# Mutations in a minibinder against ribosomal protein bS18-alanine N-acetyltransferase

The target was [ribosomal protein bS18]-alanine N-acetyltransferase from unclassified Acidobacteriota.

Target sequence: MGRDDVTHGIRLATATDVGAILELEHSSPAAAHWKQADYERAITQPERLVLVAERQSKLVGFLVASTATAEWELENIAVSAMAKRQGIGRTLLLALIDSARKAKATEIRQEIRASNTAAQKLGLSLGFLDEGRRPNYYQNPTEDALLFKYLPSKG

Starting minibinder, 72 residues: MSALSPSQQAQAREFFSEQLGRPVSEEAFQQFLRENREDLSELSSGERLTRSDYIYLILFRRRIYALLRAQD

Backbone model:
């Protein structure tokens, strides 16, 4: 892919991004912990969308979404601690929402740690709706997941 | 009849070849355009595909792969 606007760019991940994706994930306590092979597989799977955010040729965030059905699921997201106040998470989610709208997805689901109030607030600000919770869903530490859903047709 | 310009078609065909790790034949690509005409109207107009266009196009990876396999 020959496209690059490194100051604002969200783009598709490639296999060469996996090392940086792992570093971002390992540095993010709220991110799901996937193995290298899981990311390598996700990038090539037709049922998954993997996006990266770049600033000045450096990866500062990523997300992984399942697109296997019309009900999409945000499976993992992480943003560099140094870039958190620069709106990278918002930009990643907006790119996912744009893709979901074009694909006519019926929803995007997301599960967030109950303690991660910043991610909850970001989702709510983008129009994700509170759908409930799963008790003791997360480990290390044990914690509830809050469930959110975005409806692309409703905006 | 495709909404994509000839330049956009070349870009998309090359993109899918890269994603699949093999050349996408002109026949498979033209069939893909015909079968997905309505969905592909969501792509931007102009001479170049945008980053947002590629994020949308990747969702069709399975469909074009199936067309290639049918021609093998």
């Amino acid at each position: 892919m020959g496209r690059d606007d490194v100051t604002h760019g969200i783009r598709l991940a490639t296999a060469t991004d996996v090392g940086a994706i792992l570093e971002l994930e390992h540095s993010s306590p709220a991110a799901a912990h996937w193995k290298q092979a899981d990311y390598e597989r996700a990038i090539t799977q037709p049922e998954r969308l993997v996006l990266v955010a770049e600033r000045q040729s450096k990866l500062v965030g990523f997300l992984v979404a399942s697109t296997a059905t019309a009900e999409w699921e945000l499976e993992n997201i992480a943003v560099s601690a140094m870039a958190k106040r620069q709106g990278i998470g918002r930009t990643l989610l907006l790119a996912l929402i744009d893709s979901a709208r074009k694909a006519k997805a019926t929803e995007i689901r997301q599960e967030i740690r109950a303690s991660n109030t910043a991610a909850q607030k970001l989702g709510l600000s983008l129009g994700f709706l509170d759908e409930g919770r799963r008790p003791n869903y997360y480990q290390n530490p044990t914690e509830d997941a809050l469930l959110f859903k975005y409806l692309p047709s409703k905006g | 009849m495709s909404a994509l310009s000839p330049s956009q078609q070349a870009q998309a065909r090359e993109f899918f070849s890269e994603q699949l790790g093999r050349p996408v034949s002109e026949e498979a690509f033209q069939q893909f355009l015909r079968e997905n005409r309505e969905d592909l109207s969501e792509l931007s107009s102009g001479e170049r595909l945008t980053r947002s266009d590629y994020i949308y196009l990747i969702l069709f990876r399975r469909r074009i792969y199936a067309l290639l396999r049918a021609q093998d």

All structures and binding outcomes described here were predicted computationally, not measured.

## R51D, Y56E, I58S

In the starting binder's third helix, Arg51 contacted target Arg11 and formed a salt bridge with target Glu54. Tyr56 lay against target Lys102 and Ala103, hydrogen-bonding to the lysine's backbone, and Ile58 touched target Leu12.

Predicted binding was stronger, and this mutant became the incumbent, the design on which further mutations were made. In a shifted pose, Asp51 and Ser58 still met target Arg11 and Leu12, respectively, while Glu56 formed a salt bridge with target Lys102. Binder Asp39 gained a salt bridge to target Lys104, and binder Arg62 lost one to target Glu47. The new acids probably suited their basic neighbours, although no mutation was tested alone.

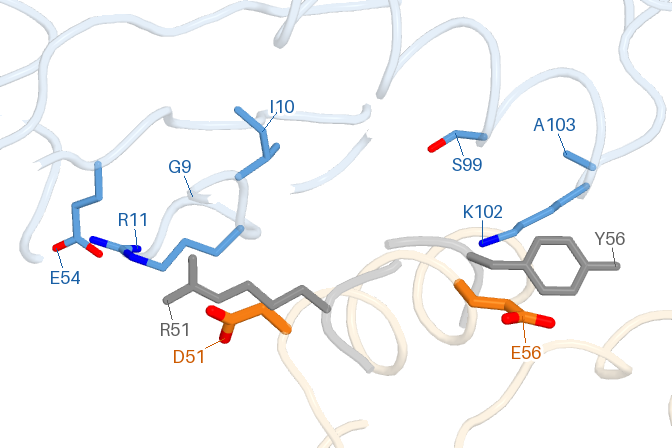
R51D and Y56E near target Arg11, Glu54 and Lys102, with old side chains gray, new ones orange and target residues blue. In every panel, a dashed line is a polar contact in that particular model; the discussion ignores those that don't recur across predictions.

## L59A, R61L, R62M

Binder Leu59 sat among target Leu49, Trp72, Ser99 and Ala103. Both arginines touched target Pro46 and hydrogen-bonded to the target backbone, Arg61 at Gln45 and Arg48, and Arg62 at Thr67 and Ala68.

The mutant greatly underperformed the incumbent in silico. Ala59 reached only target Trp72, and Leu61 and Met62 made no hydrogen bonds. Lost hydrophobic packing and polar anchoring may both have contributed.

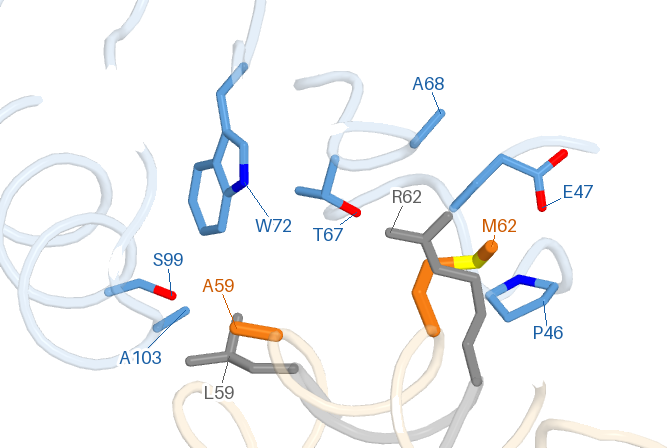
R62M and L59A with target Pro46, Thr67, Ala68 and Trp72.

## Y54I, F60E, R61M

Binder Tyr54 and Phe60 only grazed target Leu12 and Lys102, respectively, whereas Arg61 bonded to the target loop around Pro46. Predicted binding was much weaker. The mutant could not be placed reliably, leaving no contacts to explain the loss.

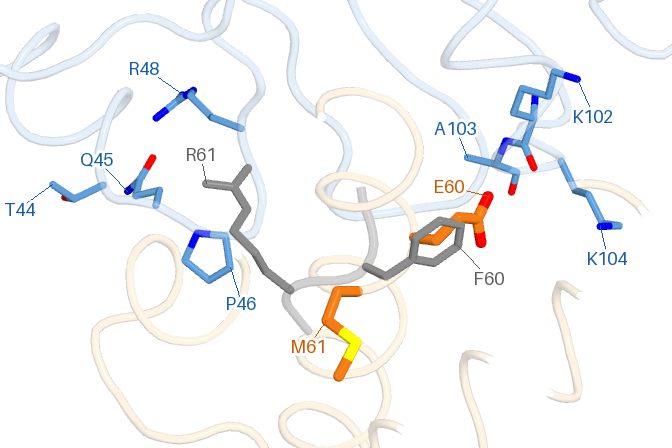
R61M and F60E with target Gln45, Pro46 and Lys102.

## Q31R, E56Y, S58K

Gln31, in the binder's second helix, had no persistent target contact; Glu56 paired with target Lys102, and Ser58 touched target Leu12. This combination underperformed by a wide margin in silico and gave no dependable binding geometry. Removal of the Glu56 salt bridge was one plausible cause.

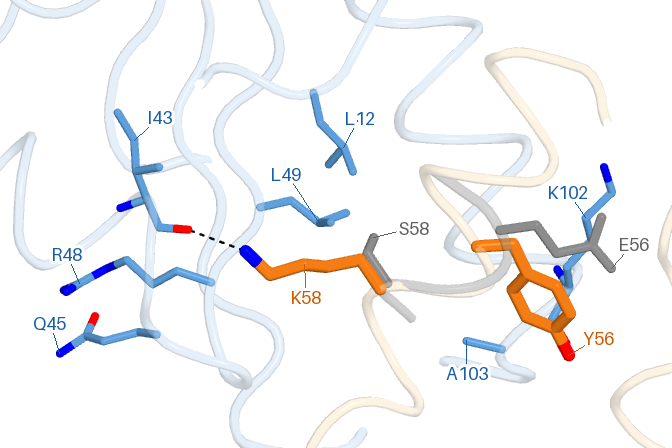
S58K and E56Y with target Leu12, Leu49 and Lys102.

## E56Y, S58K, L68A

The same mutations opposite target Lys102 and Leu12 were combined with one at binder Leu68, which made no lasting contact. Predicted binding was far weaker than the incumbent's.

Tyr56 hydrogen-bonded to the target backbone at Lys102, and Lys58 at Ile43 and Gln45. However, the salt bridge at position 56 was gone, and binder Leu59, Arg61 and Arg62 each lost an interaction. The larger side chains may have disturbed the seating of the helix.

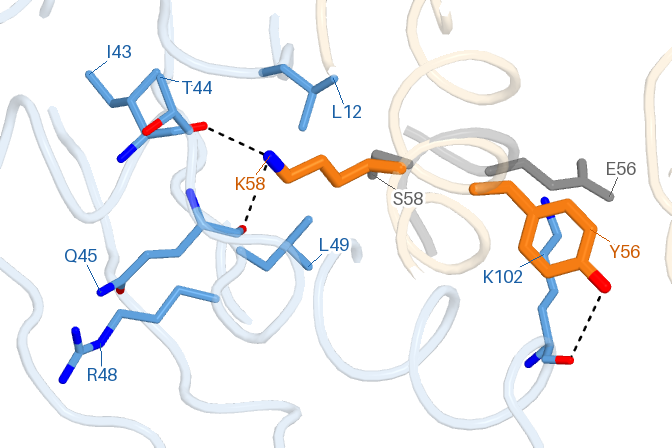
S58K and E56Y with target Ile43, Gln45, Leu49 and Lys102.

## D51E, F60Y, R61K

Binder Asp51 rested against target Arg11, Phe60 brushed target Lys102, and Arg61 bonded to the backbone of target Gln45 and Arg48. These conservative mutations underperformed severely in silico.

Glu51 and Tyr60 kept similar contacts, while Lys61 retained the bond to target Gln45 but not to Arg48. Binder Glu42 and Leu59 lost packing against target Lys102 and Leu49, respectively. Small losses may have accumulated, but none clearly explained so large a decline.

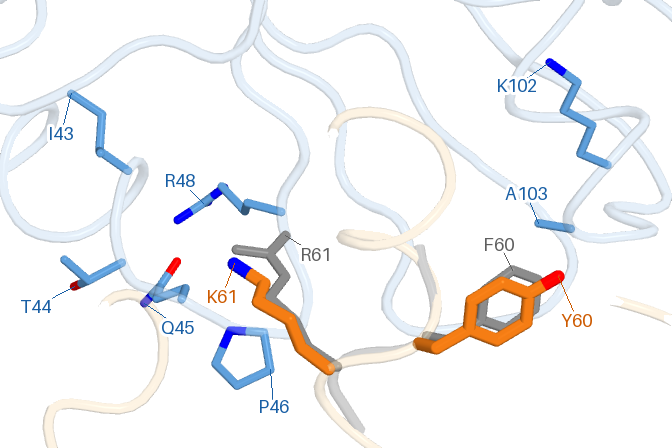
R61K and F60Y with target Gln45, Arg48 and Lys102.

## D39W, I55Y, L59D

Binder Asp39 paired with target Lys104, Ile55 nestled among target Ile10, Arg11, Leu12 and Leu51, and Leu59 covered target Leu49 and Trp72. Much weaker binding was predicted, with no reliable placement. Likely liabilities included a lost salt bridge, crowding at position 55 and a charge on a largely nonpolar surface.

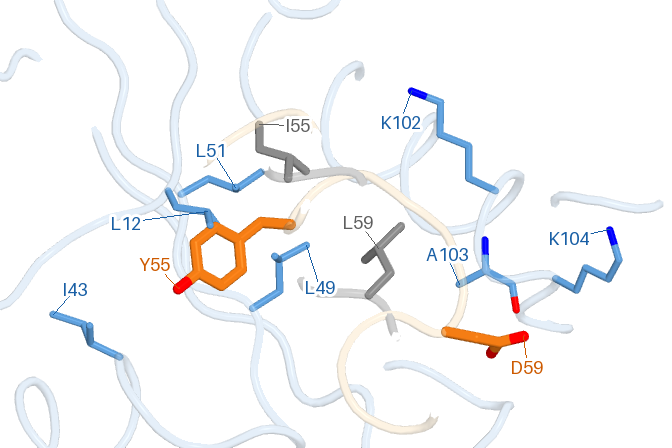
I55Y and L59D overlaid on the incumbent's pose, with target Leu12, Leu49 and Leu51.

## F15H, Y54F, R62L

Phe15, in the binder's first helix, packed against target Leu12, which Tyr54 only skimmed. Arg62 spanned target Pro46, Glu47, Thr67 and Ala68.

The mutant underperformed in silico. His15 and Phe54 scarcely reached target Leu12, and Leu62 retained only target Pro46. Poorer cover of the target leucine and loss of the arginine's hydrogen bonds were both plausible reasons.

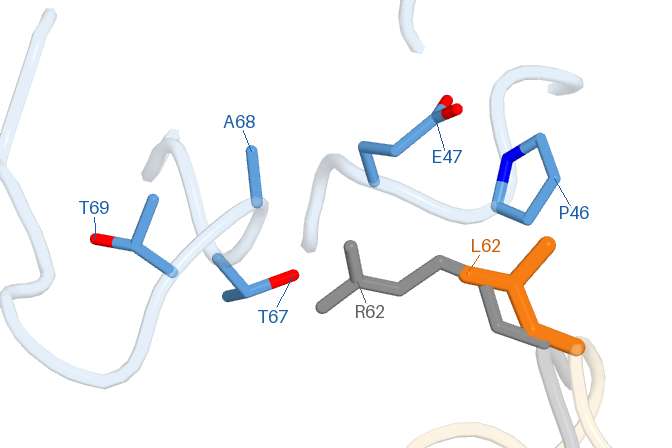
R62L with target Pro46, Glu47, Thr67 and Ala68.

## D51V, E56Q, R61D

Binder Asp51 and Glu56 faced target Arg11 and Lys102, while Arg61 engaged the target's Pro46 loop. Predicted binding became far weaker, and the pose was uncertain. Neutralizing both acids probably removed favourable charge pairing, and aspartate would be a poor partner for the loop's backbone carbonyls.

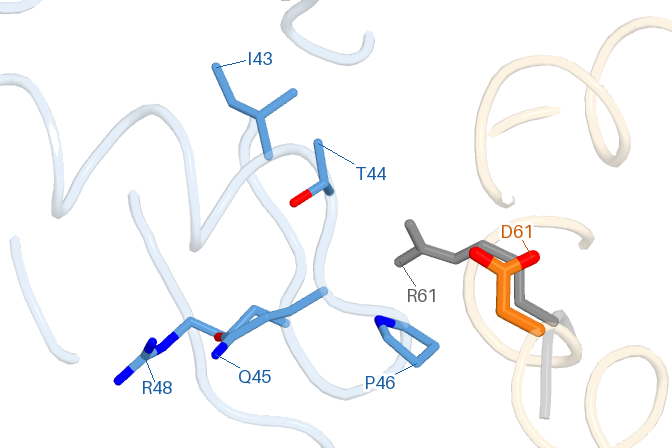
R61D with target Gln45, Pro46 and Arg48.

## E42L, F60L, R61S

Glu42, in a binder loop, formed a salt bridge with target Lys102 despite lying near target Asp98. Phe60 grazed the same lysine, and Arg61 lay across target Pro46.

In silico, the mutant underperformed heavily. Leu42 made a backbone hydrogen bond to target Arg3 instead, Leu60 had no stable contact, and Ser61 hardly reached target Pro46. Binder Asp39 also lost its salt bridge, suggesting that both ends of the interface had loosened.

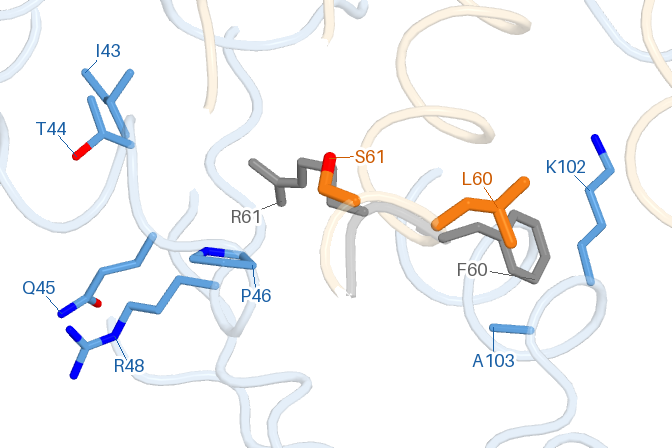
R61S and F60L with target Gln45, Pro46 and Lys102.

## F15I, E56P, R61H

Binder Phe15, Glu56 and Arg61 contacted target Leu12, Lys102 and Pro46, respectively. Replacing them made predicted binding much weaker, and no trustworthy arrangement emerged. Proline was a likely contributor, since it removes the charge and tends to disrupt helices.

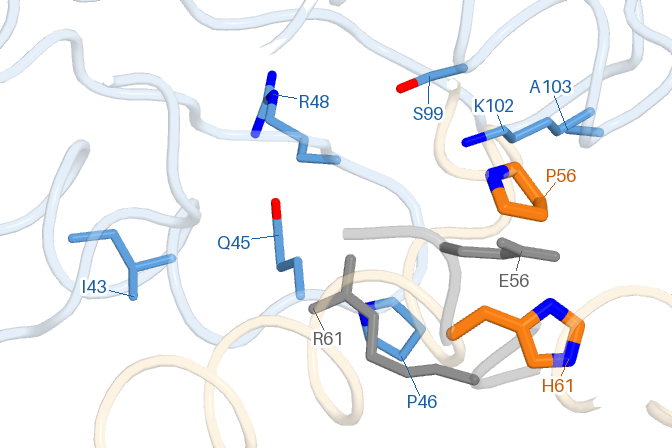
R61H and E56P overlaid on the incumbent's pose, with target Pro46 and Lys102.

## E42K, I55V, R62E

Binder Glu42 paired with target Lys102, Ile55 lay on the target strands bearing Leu12 and Leu51, and Arg62 adjoined target Glu47. The mutant underperformed greatly in silico and lacked a well-defined pose. Both charge reversals could have introduced repulsion, obscuring any effect of the smaller valine.

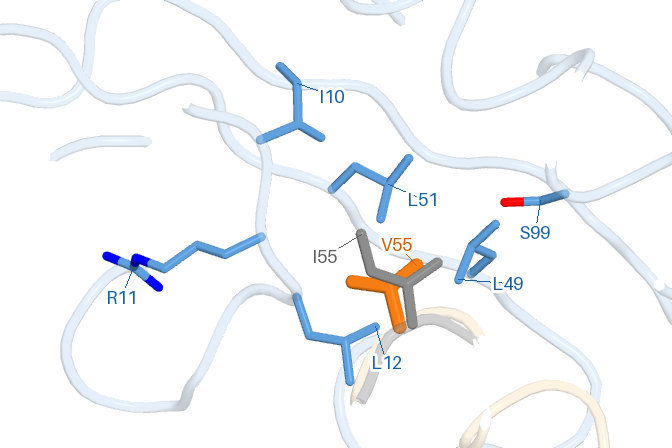
I55V overlaid on the incumbent's pose, with target Ile10, Leu12 and Leu51.

## D51E, R61A, R62Q

Binder Asp51 touched target Arg11, and both arginines hydrogen-bonded to target loops. Predicted binding was weaker. Glu51 kept its contact, Ala61 only brushed target Pro46, and Gln62 met target Pro46 and Glu47 without hydrogen bonding. The shorter side chains at 61 and 62 probably engaged the loops less fully.

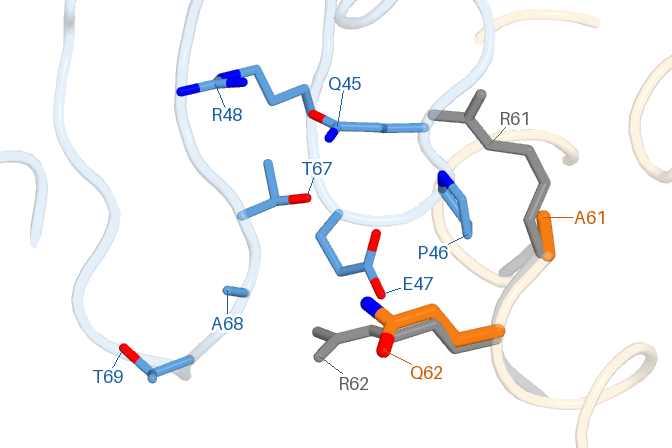
R62Q and R61A with target Pro46, Glu47, Thr67 and Ala68.

## I55R, F60L, R61L

Binder Ile55 occupied the patch around target Leu12 and Leu51, Phe60 skimmed target Lys102, and Arg61 bonded to the target's Pro46 loop. Binding was predicted to be far weaker, with the binder's position unresolved. Forcing a long, charged arginine onto that mostly hydrophobic patch was probably costly.

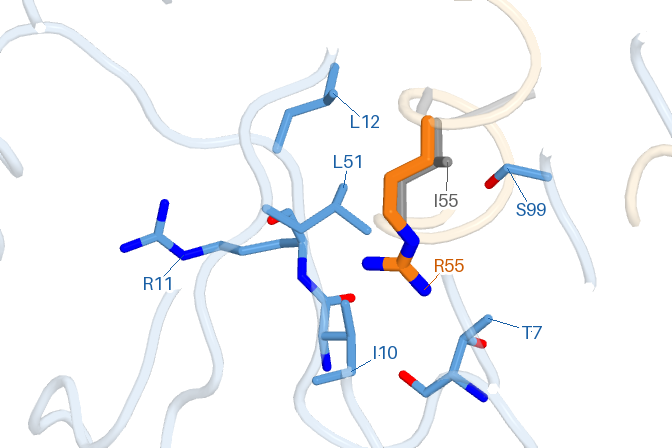
I55R overlaid on the incumbent's pose, with target Arg11, Leu12 and Leu51.

## D39L, E42R, I55V

Binder Asp39 and Glu42 formed salt bridges with target Lys104 and Lys102, while Ile55 packed against the target strands. The mutant substantially underperformed in silico, yielding no credible pose. Losing both acids and adding a positive charge beside the lysines offered a likely explanation; valine's effect again could not be separated.

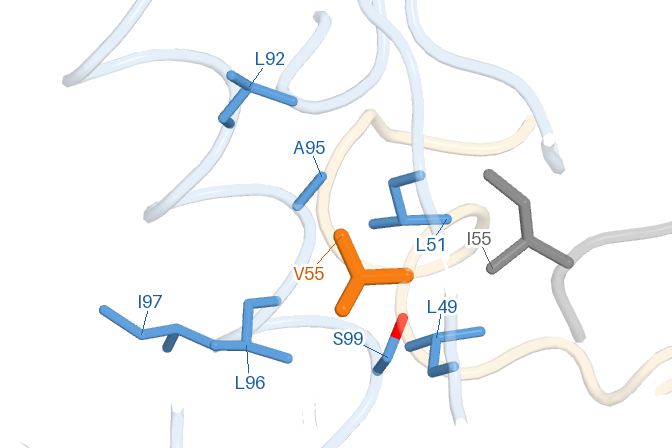
I55V overlaid on the incumbent's pose, with target Leu49, Leu51 and Ser99.

## Q8K, R48E, D51N

Binder Gln8 and Arg48 had no sustained target contacts, whereas Asp51 met target Arg11. Predicted binding was much weaker. Asn51 still touched that arginine and the other two positions remained unengaged, so contacts did not explain the result. Loss of the negative charge at 51, or effects within the binder, may have mattered.

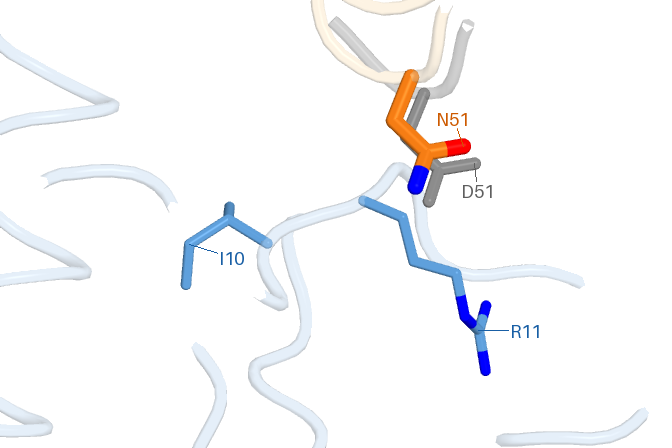
D51N with target Ile10 and Arg11.

## F15W, L20S, R61K

Binder Phe15 lay against target Leu12, Leu20 had no regular target contact, and Arg61 touched target Pro46 while bonding to the nearby backbone. This mutant outperformed the incumbent in silico and replaced it.

Trp15 packed against target Leu12, and Ser20 remained unengaged. Lys61 touched target Pro46 without the hydrogen bonds, and binder Tyr65 gained contact with that proline. The larger ring at 15 or the added tyrosine packing may have helped. R61K had also appeared in a much poorer mutant, so lysine seemed tolerable in this context rather than demonstrably beneficial.

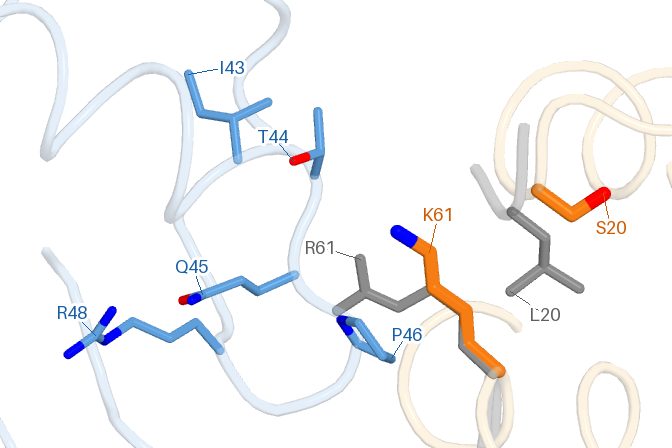
R61K and L20S with target Gln45, Pro46 and Arg48.

## The final design: F15W, L20S, R51D, Y56E, I58S, R61K

The best design combined the mutations of the first and last mutants, and its predicted binding was far stronger than that of the starting binder. Its interface was modelled with confidence.

Final sequence: MSALSPSQQAQAREWFSEQSGRPVSEEAFQQFLRENREDLSELSSGERLTDSDYIELSLFKRRIYALLRAQD

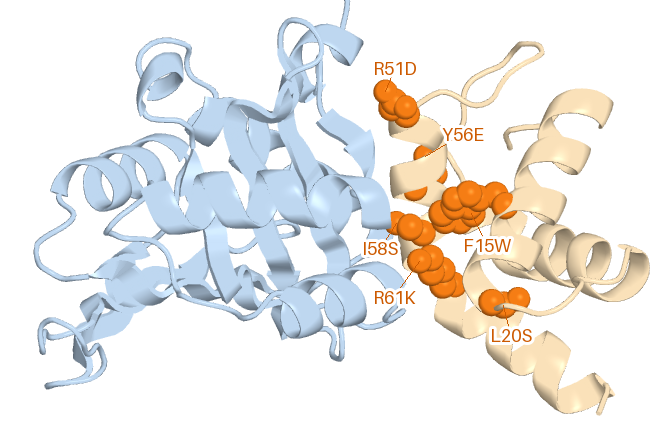
The final complex, with the target pale blue, the binder pale orange and side chains that differ from the start as orange spheres.

The predictions favoured a binder helix with a hydrophobic centre: Ile55 against target Ile10, Arg11, Leu12 and Leu51, and Leu59 against target Leu49, Trp72, Ser99 and Ala103. A large aromatic residue at binder position 15 and a small serine at 58 also met target Leu12.

Around this centre, they favoured acids facing the target's basic residues. In the final model, binder Asp39, Glu42, Asp51 and Glu56 met target Lys104, Arg101, Arg11 and Lys102, respectively. Long basic side chains were preferred at the target's Pro46 loop, with arginine or, in one context, lysine at binder position 61 and arginine at 62, which also bonded to the backbone of target Thr67 and Ala68. Binder Tyr65 added packing on the proline.

Because mutations always came in groups, these preferences remained inferences. The predictions argued against neutralizing or reversing the interface acids, placing charged or differently sized residues at 55 and 59, introducing proline into the contact helix, and substituting short, nonpolar or acidic side chains at 61 and 62.